# Binding a helix and loop on bacterioferritin

How can one small protein complement both a greasy helical surface and a loop with exposed backbone? This site on bacterioferritin offers both, with arginines alongside. Nonpolar side chains call for matching shapes, while backbone groups need hydrogen-bond partners when they lose their water.

Target sequence: MAADARVLGWLTRALQHEFSAVQQYLAQSVLARLSGQPQLAEELHGEALHELEHAQRLMQRLIELGVAPSAGALAPARLGRGVGDFATLNRQLEQTAVVLYQDAADHARRVRDTASEALLRELAHDEAQHYRAWSQHPGPDGS

Starting binder, a 64-residue miniprotein with two helices: SQVEKLTYEEAVVLYNALVSHLAAVDEANKNGSDEYAEVTPADVKMYKKLAKQVKATIDKKDAQ

Co-folded model of the target and the binder:
Amino acid sequence: MAADARVLGWLTRALQHEFSAVQQYLAQSVLARLSGQPQLAEELHGEALHELEHAQRLMQRLIELGVAPSAGALAPARLGRGVGDFATLNRQLEQTAVVLYQDAADHARRVRDTASEALLRELAHDEAQHYRAWSQHPGPDGS
Amino acid sequence: SQVEKLTYEEAVVLYNALVSHLAAVDEANKNGSDEYAEVTPADVKMYKKLAKQVKATIDKKDAQ
Repeated sequence: MAADARVLGWLTRALQHEFSAVQQYLAQSVLARLSGQPQLAEELHGEALHELEHAQRLMQRLIELGVAPSAGALAPARLGRGVGDFATLNRQLEQTAVVLYQDAADHARRVRDTASEALLRELAHDEAQHYRAWSQHPGPDGS
Repeated sequence: SQVEKLTYEEAVVLYNALVSHLAAVDEANKNGSDEYAEVTPADVKMYKKLAKQVKATIDKKDAQ
């Protein structure tokens, strides 16, 4: 099947999101460690590795469709005022991912790209779990 | 300082994020956007100081 140009565009936007998320979680992890929050730093590092795994799967799908993967310019990492803001910022990041991946999956379904749809639905599910985790996070300063 | 204990990779990741964050805050302020309204001038000053410390650490490690 020839790759649908809009599916390629959606997968590329997803890849940009995932690398932007990797950057944000890694930077927040380092800042959390410098701020005396080693448990939060370890949690953020783990989230960065999860987003990197998502990026790898998206790159694999793009290569299968005959495209060299490229994330383009990454979104700036959100650091807010510091560690006390991270849960809120990351909840917003994960919410954006859920909407993006569900919209991308709906388009892949309409053009009968079942492999891309299945991947995007799985990623949307994973990001929804991350969204809920961050929504329940108590925050390092007790907020 | 605790910044000097960062690995090279950690320092580079943090430095790039600080520069990107500060640039986004500055651009939002110039455009009248409230996207970064929670980030105060005191927060900006703190982040600029941290970026200088992290950059110095990177430069020191590059010289070794």

The structures and binding effects described here, however plausible, are computed rather than measured. Each mutant is compared with the parent, meaning the best design so far.

## The second helix and the N-terminal loop

The first mutant puts arginine in place of Met46, a residue of the binder's second helix that only grazes target Arg81. With this substitution, predicted binding rises. Arg46 hydrogen-bonds to the backbone of target Arg81, and binder Tyr47 gains a bond to that backbone too. A long hydrogen-bond donor probably suits the exposed loop better than methionine does. This mutant becomes the parent.

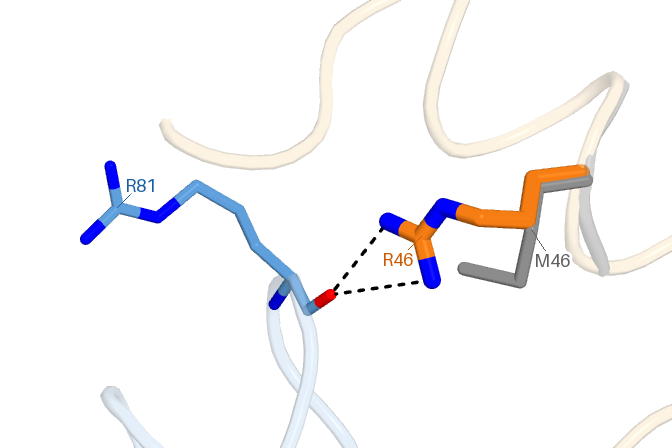
Arginine in place of Met46 beside target Arg81, with the old side chain gray, the new one orange and the target blue. The close-ups each come from a single predicted structure, whose polar contacts are dashed; the text counts only contacts that most of the models share.

Farther along that helix, glutamate goes in place of Asp59, which has no lasting contact with the target. Modelled affinity seems about the same as the parent's. Glutamate makes no stable contact either, and Asp59 stays.

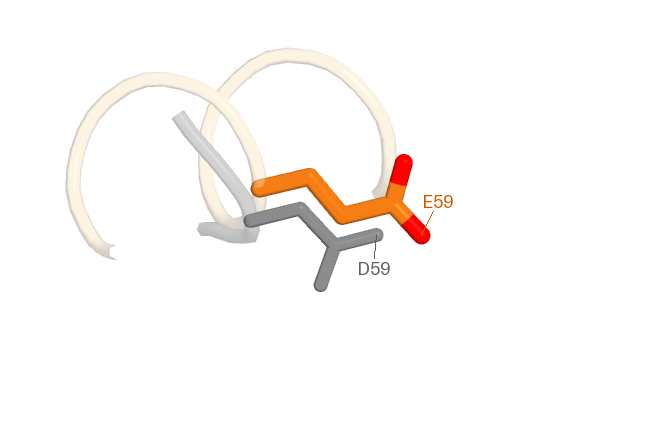
Glutamate in place of Asp59, with no target residue near enough to draw.

Next comes aspartate in place of Glu4, which sits in the binder's N-terminal loop without a regular target partner. Benchmarked against the parent, the mutant ranks about equally for predicted binding. The shorter acid also finds no partner, and the parent stands.

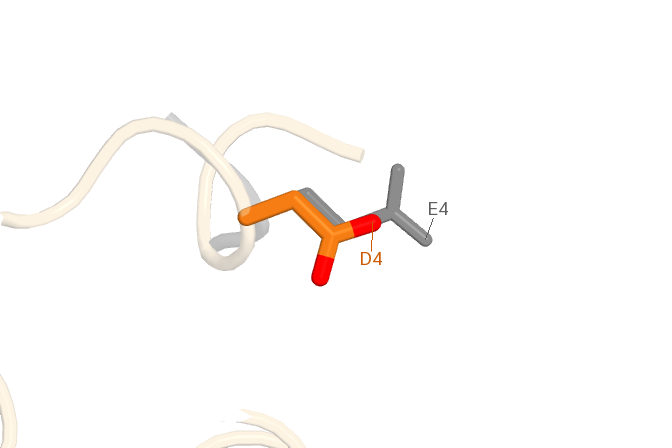
Aspartate in place of Glu4, with no target residue close by.

## Facing the target's helix

On the binder's first helix, consider tyrosine in place of Leu14, which rests against target Val30. In the modelled complex, this change reduces affinity. The ring reaches target Ala27, Val30, Leu31 and Leu34, and binder His21 gains contact with target Arg78. However, binder Val13 loses target Ala27, and binder Leu18 loses target Leu79. The extra bulk seems to disturb neighboring packing, and Leu14 is retained.

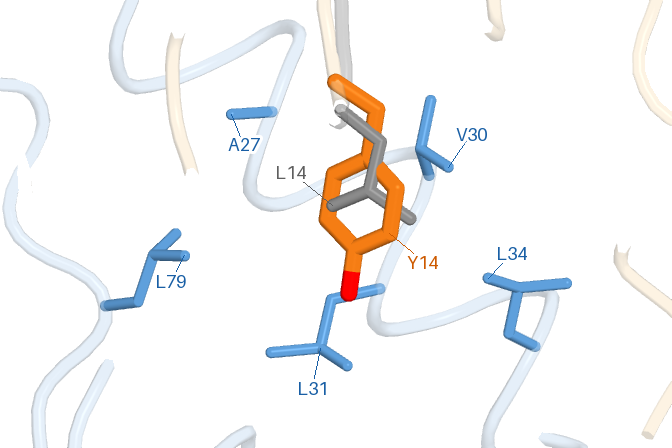
Tyrosine in place of Leu14, with target Ala27, Val30, Leu31, Leu34 and Leu79.

Another mutant has phenylalanine in place of Leu50, which brushes target Leu31 and Leu34 from the second helix. Between mutant and parent, the predicted advantage goes to the parent by a wide margin. Phenylalanine packs against both leucines, so the contacts alone do not explain the loss. The rigid ring may be hard to accommodate.

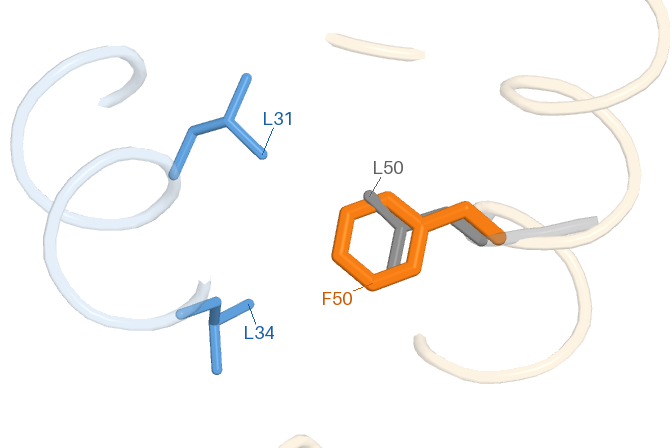
Phenylalanine in place of Leu50, facing target Leu31 and Leu34.

Now take lysine in place of Ala17, a first-helix residue in light contact with target Ala27, Ala77 and Leu79. This substitution is predicted to be severely detrimental to binding. The mutant cannot be placed reliably on the target, so its contacts are unknown. A long, charged side chain plausibly fits poorly in this tight, largely nonpolar space. Ala17 stays.

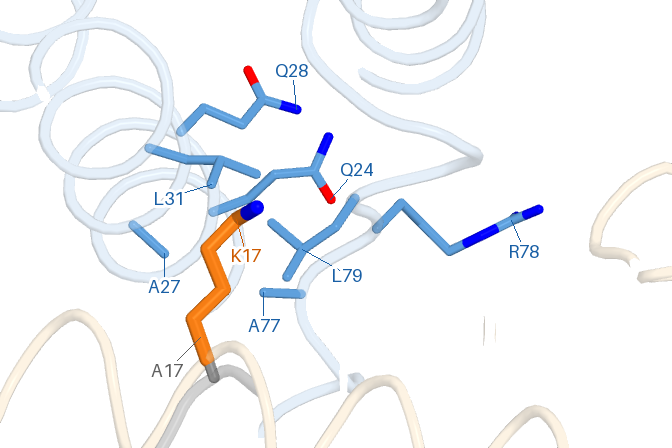
Lysine in place of Ala17, overlaid on the parent's pose with target Gln24, Ala27, Gln28, Leu31, Ala77, Arg78 and Leu79.

## Around the target's loop

In the loop joining the binder's helices, glutamine goes in place of Val39, which lies against target Gly80. With glutamine there, predicted binding stays about level. It hydrogen-bonds to the Gly80 backbone, but binder His21, Ala24 and Glu35 lose contacts with target Leu79, Pro76 and Arg78, respectively. The gain and losses may cancel, and the parent is kept.

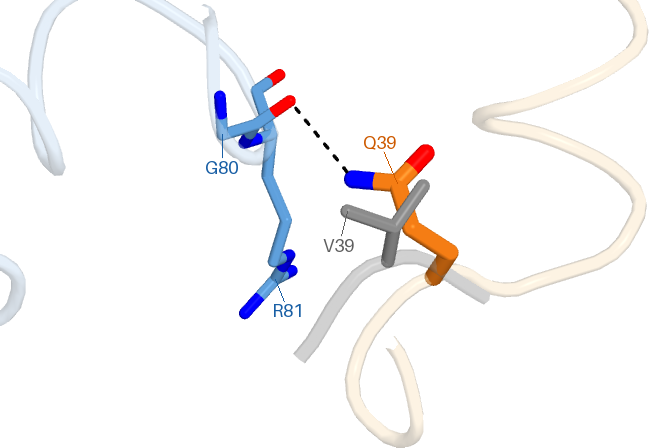
Glutamine in place of Val39, near target Gly80 and Arg81.

The same binder loop next receives phenylalanine in place of Tyr36, which leans on target Arg78. Computed affinity appears lower than the parent's. The ring still meets Arg78, while binder Tyr47 loses its bond to the target Arg81 backbone. The missing hydroxyl may help organize the loop, though no direct contact shows this. Tyr36 is retained.

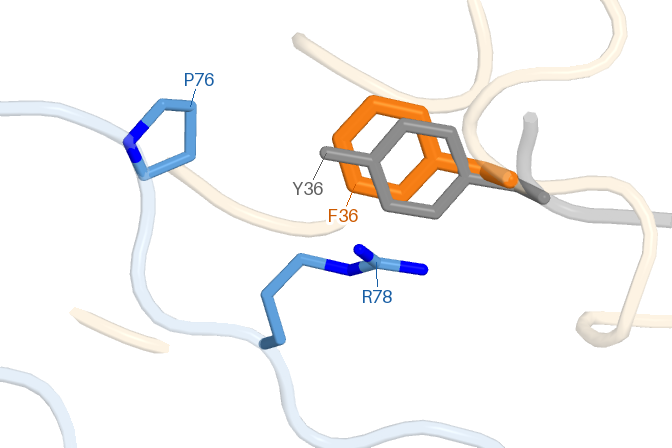
Phenylalanine in place of Tyr36, with target Pro76 and Arg78.

One position along comes glycine in place of Ala37, which has no persistent target contact. Set against the parent, this mutant ranks about equally for predicted binding and is not adopted. Glycine gains no contact. Binder Tyr47 again loses its bond to target Arg81, so that loss alone is unlikely to explain the previous result.

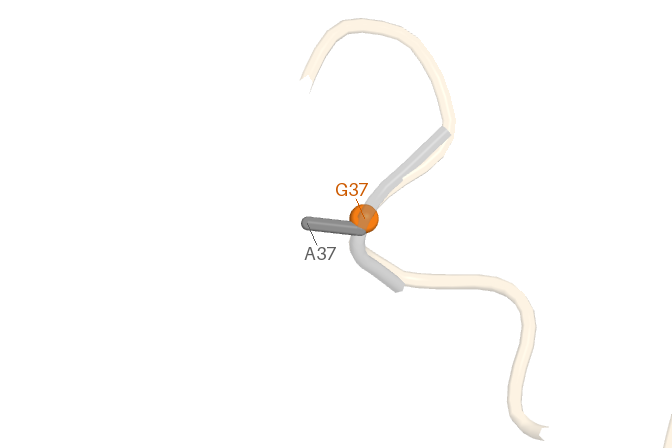
Glycine in place of Ala37, with no target residue within drawing range.

Consider arginine in place of Tyr47. From the binder's second helix, this tyrosine packs against target Leu79 and hydrogen-bonds to the backbone of Leu79, Gly80, Arg81 and Gly82. For the modelled complex, the change sharply reduces affinity. Arginine keeps bonds only to target Gly80 and Arg81, while binder Leu18, Val39 and Asp43 lose their packing against the target loop. Hydrogen-bond donors apparently cannot replace the ring's fit, and Tyr47 stays.

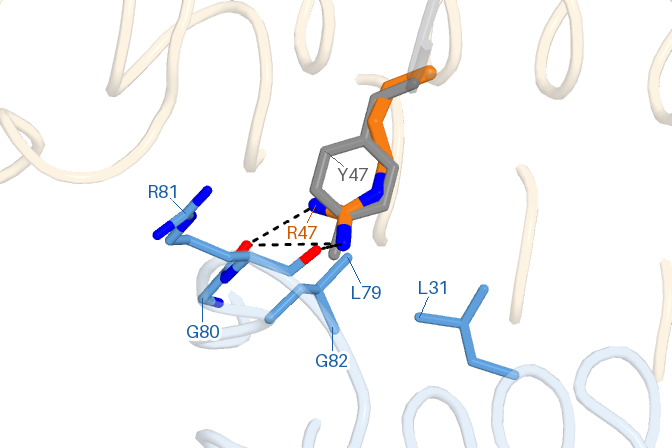
Arginine in place of Tyr47, with target Leu31 and Leu79 through Gly82.

On the first helix, glutamine goes in place of Ala24, which touches target Pro76. Mutant versus parent is roughly a tie in predicted binding. Glutamine touches the same proline, suggesting room for a longer side chain but little reward. The parent is unchanged.

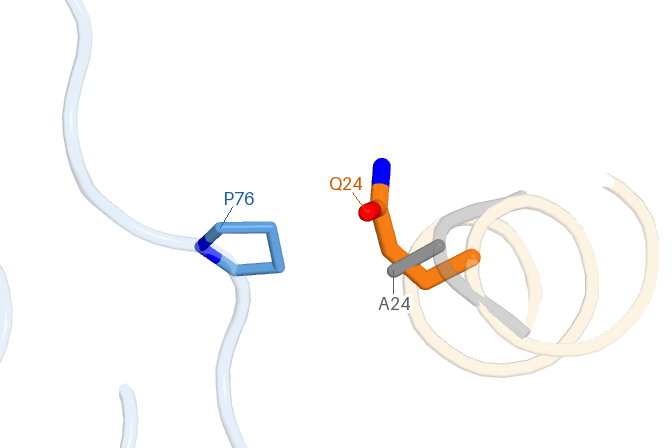
Glutamine in place of Ala24, beside target Pro76.

Another mutant puts threonine in place of Tyr47, the binder residue that engages target Leu79 through Gly82. The substitution is predicted to harm binding greatly and is set aside. Threonine holds no stable target contact, probably because its hydroxyl cannot reach. Both replacements at this position suggest that tyrosine's ring and polar tip work together.

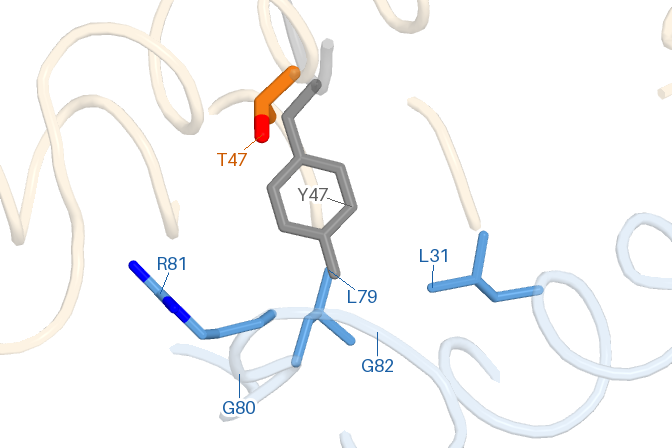
Threonine in place of Tyr47, with target Leu31 and Leu79 through Gly82.

## The first helix and the binder's periphery

In the N-terminal loop, glutamine goes in place of Lys5, which lacks a consistent target partner. With the charge removed, expected binding holds about level. Glutamine likewise leaves the target alone, and Lys5 remains.

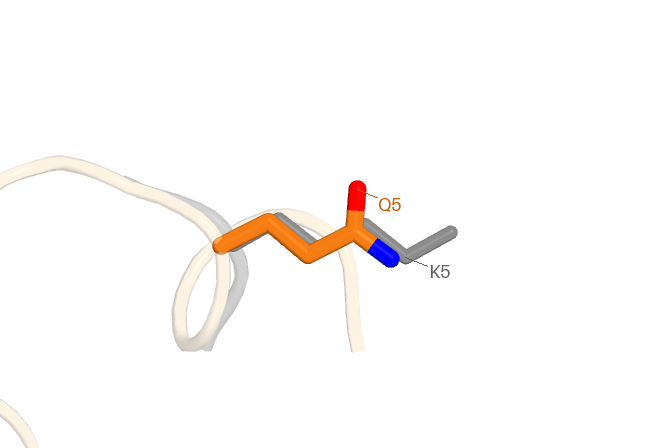
Glutamine in place of Lys5, with no target residue nearby.

Next is tryptophan in place of Leu14, whose side chain meets target Val30. Predicted affinity appears far below the parent's, and no trustworthy bound arrangement emerges. Together with the tyrosine mutant, this suggests that the position tolerates large rings poorly. Leucine is kept.

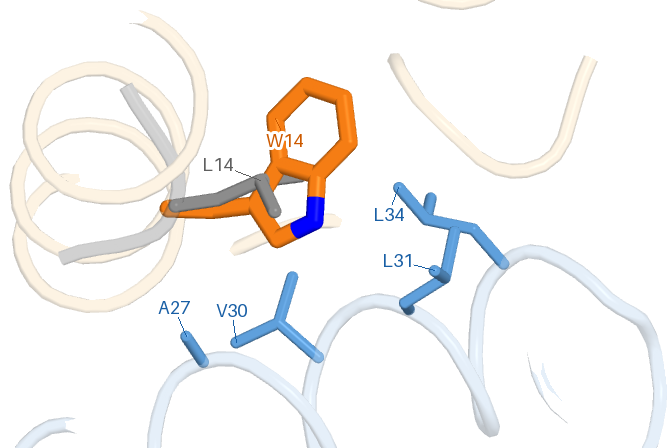
Tryptophan in place of Leu14, with target Ala27, Val30, Leu31 and Leu34.

Farther along the first helix comes tyrosine in place of His21, which contacts target Leu79 and hydrogen-bonds to the backbone of target Ala77 and Gly80. Benchmarked against the parent, the mutant ranks higher for predicted binding. Tyr21 packs against both target Arg78 and Leu79 and keeps the Gly80 bond. The broader packing may outweigh losing the Ala77 bond and the bond from binder Tyr47 to target Arg81. This mutant becomes the parent.

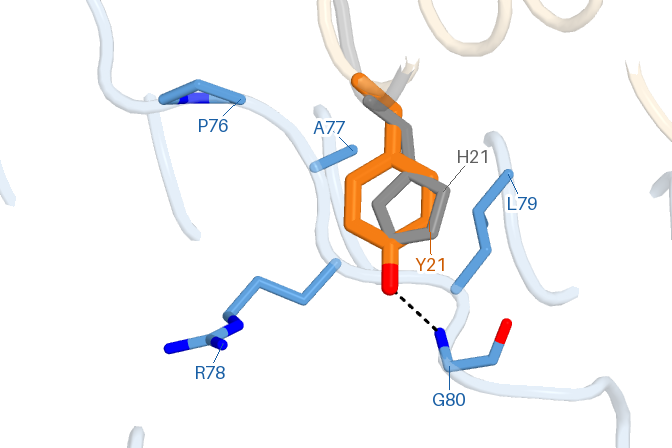
Tyrosine in place of His21, alongside target Pro76 through Gly80.

The new parent receives glutamate in place of Asp59, which still has no regular target contact. In the computed complex, the change is essentially neutral for affinity. Glutamate again engages nothing on the target and is not kept.

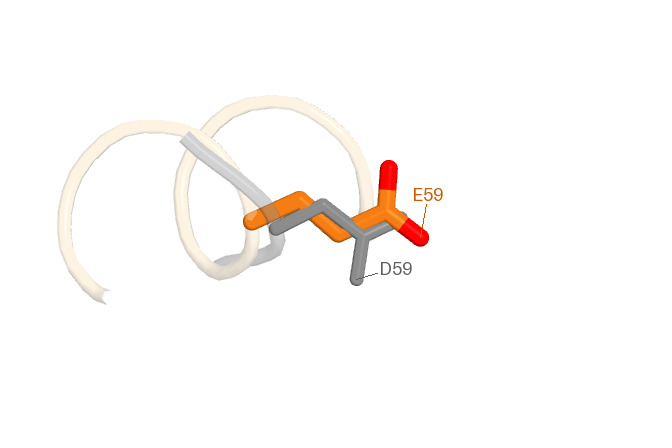
Glutamate in place of Asp59, with no target residue close enough to show.

Now take arginine in place of Glu10, a first-helix residue that packs against target Val30 and forms a salt bridge with target Arg33. In predicted binding, the advantage lies with the parent. Arg10 touches both target residues but brings a positive charge close to Arg33, and binder Val39 loses contact with target Gly80. Trading attraction for repulsion is the likely cost.

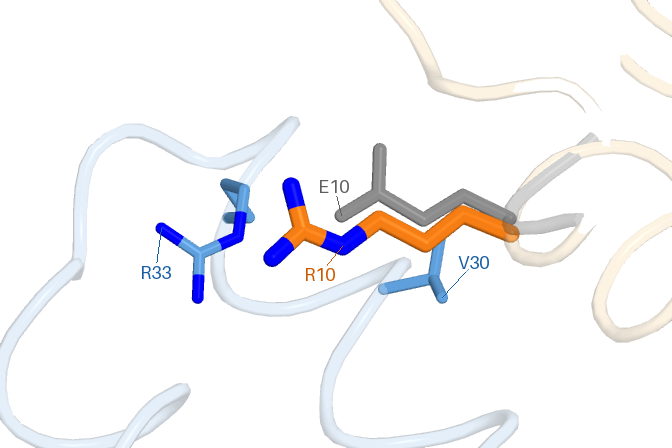
Arginine in place of Glu10, facing target Val30 and Arg33.

## The whole interface

The best design carries arginine in place of Met46 and tyrosine in place of His21, and its predicted binding is far better than the starting binder's.

Its sequence: SQVEKLTYEEAVVLYNALVSYLAAVDEANKNGSDEYAEVTPADVKRYKKLAKQVKATIDKKDAQ

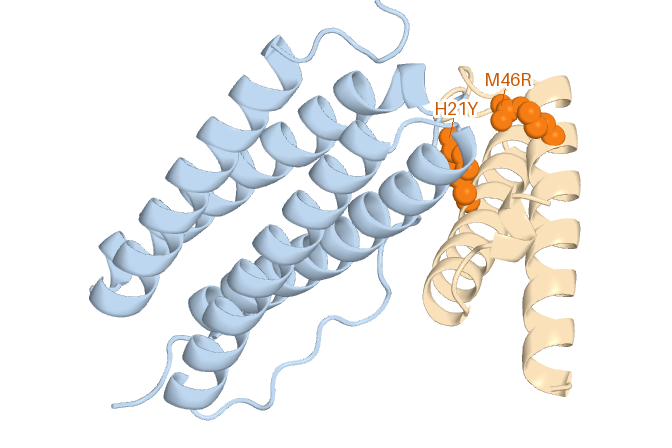
The final complex, with the target pale blue, the binder pale orange and side chains that differ from the start as orange spheres.

Along the target's loop, the predictions favor binder side chains that reach the backbone: Tyr21 and Tyr47, which both pack and hydrogen-bond, and the long donor Arg46. Binder position 36, against target Arg78, does better with tyrosine than phenylalanine.

Against the target's helix, they favor modest nonpolar side chains, namely binder Leu14, Ala17 and Leu50, plus an acid at position 10 opposite target Arg33. They argue against aromatic bulk at binder positions 14 and 50, lysine at 17, a positive charge at 10, and giving up Tyr47. The substitutions tried outside the interface make little predicted difference.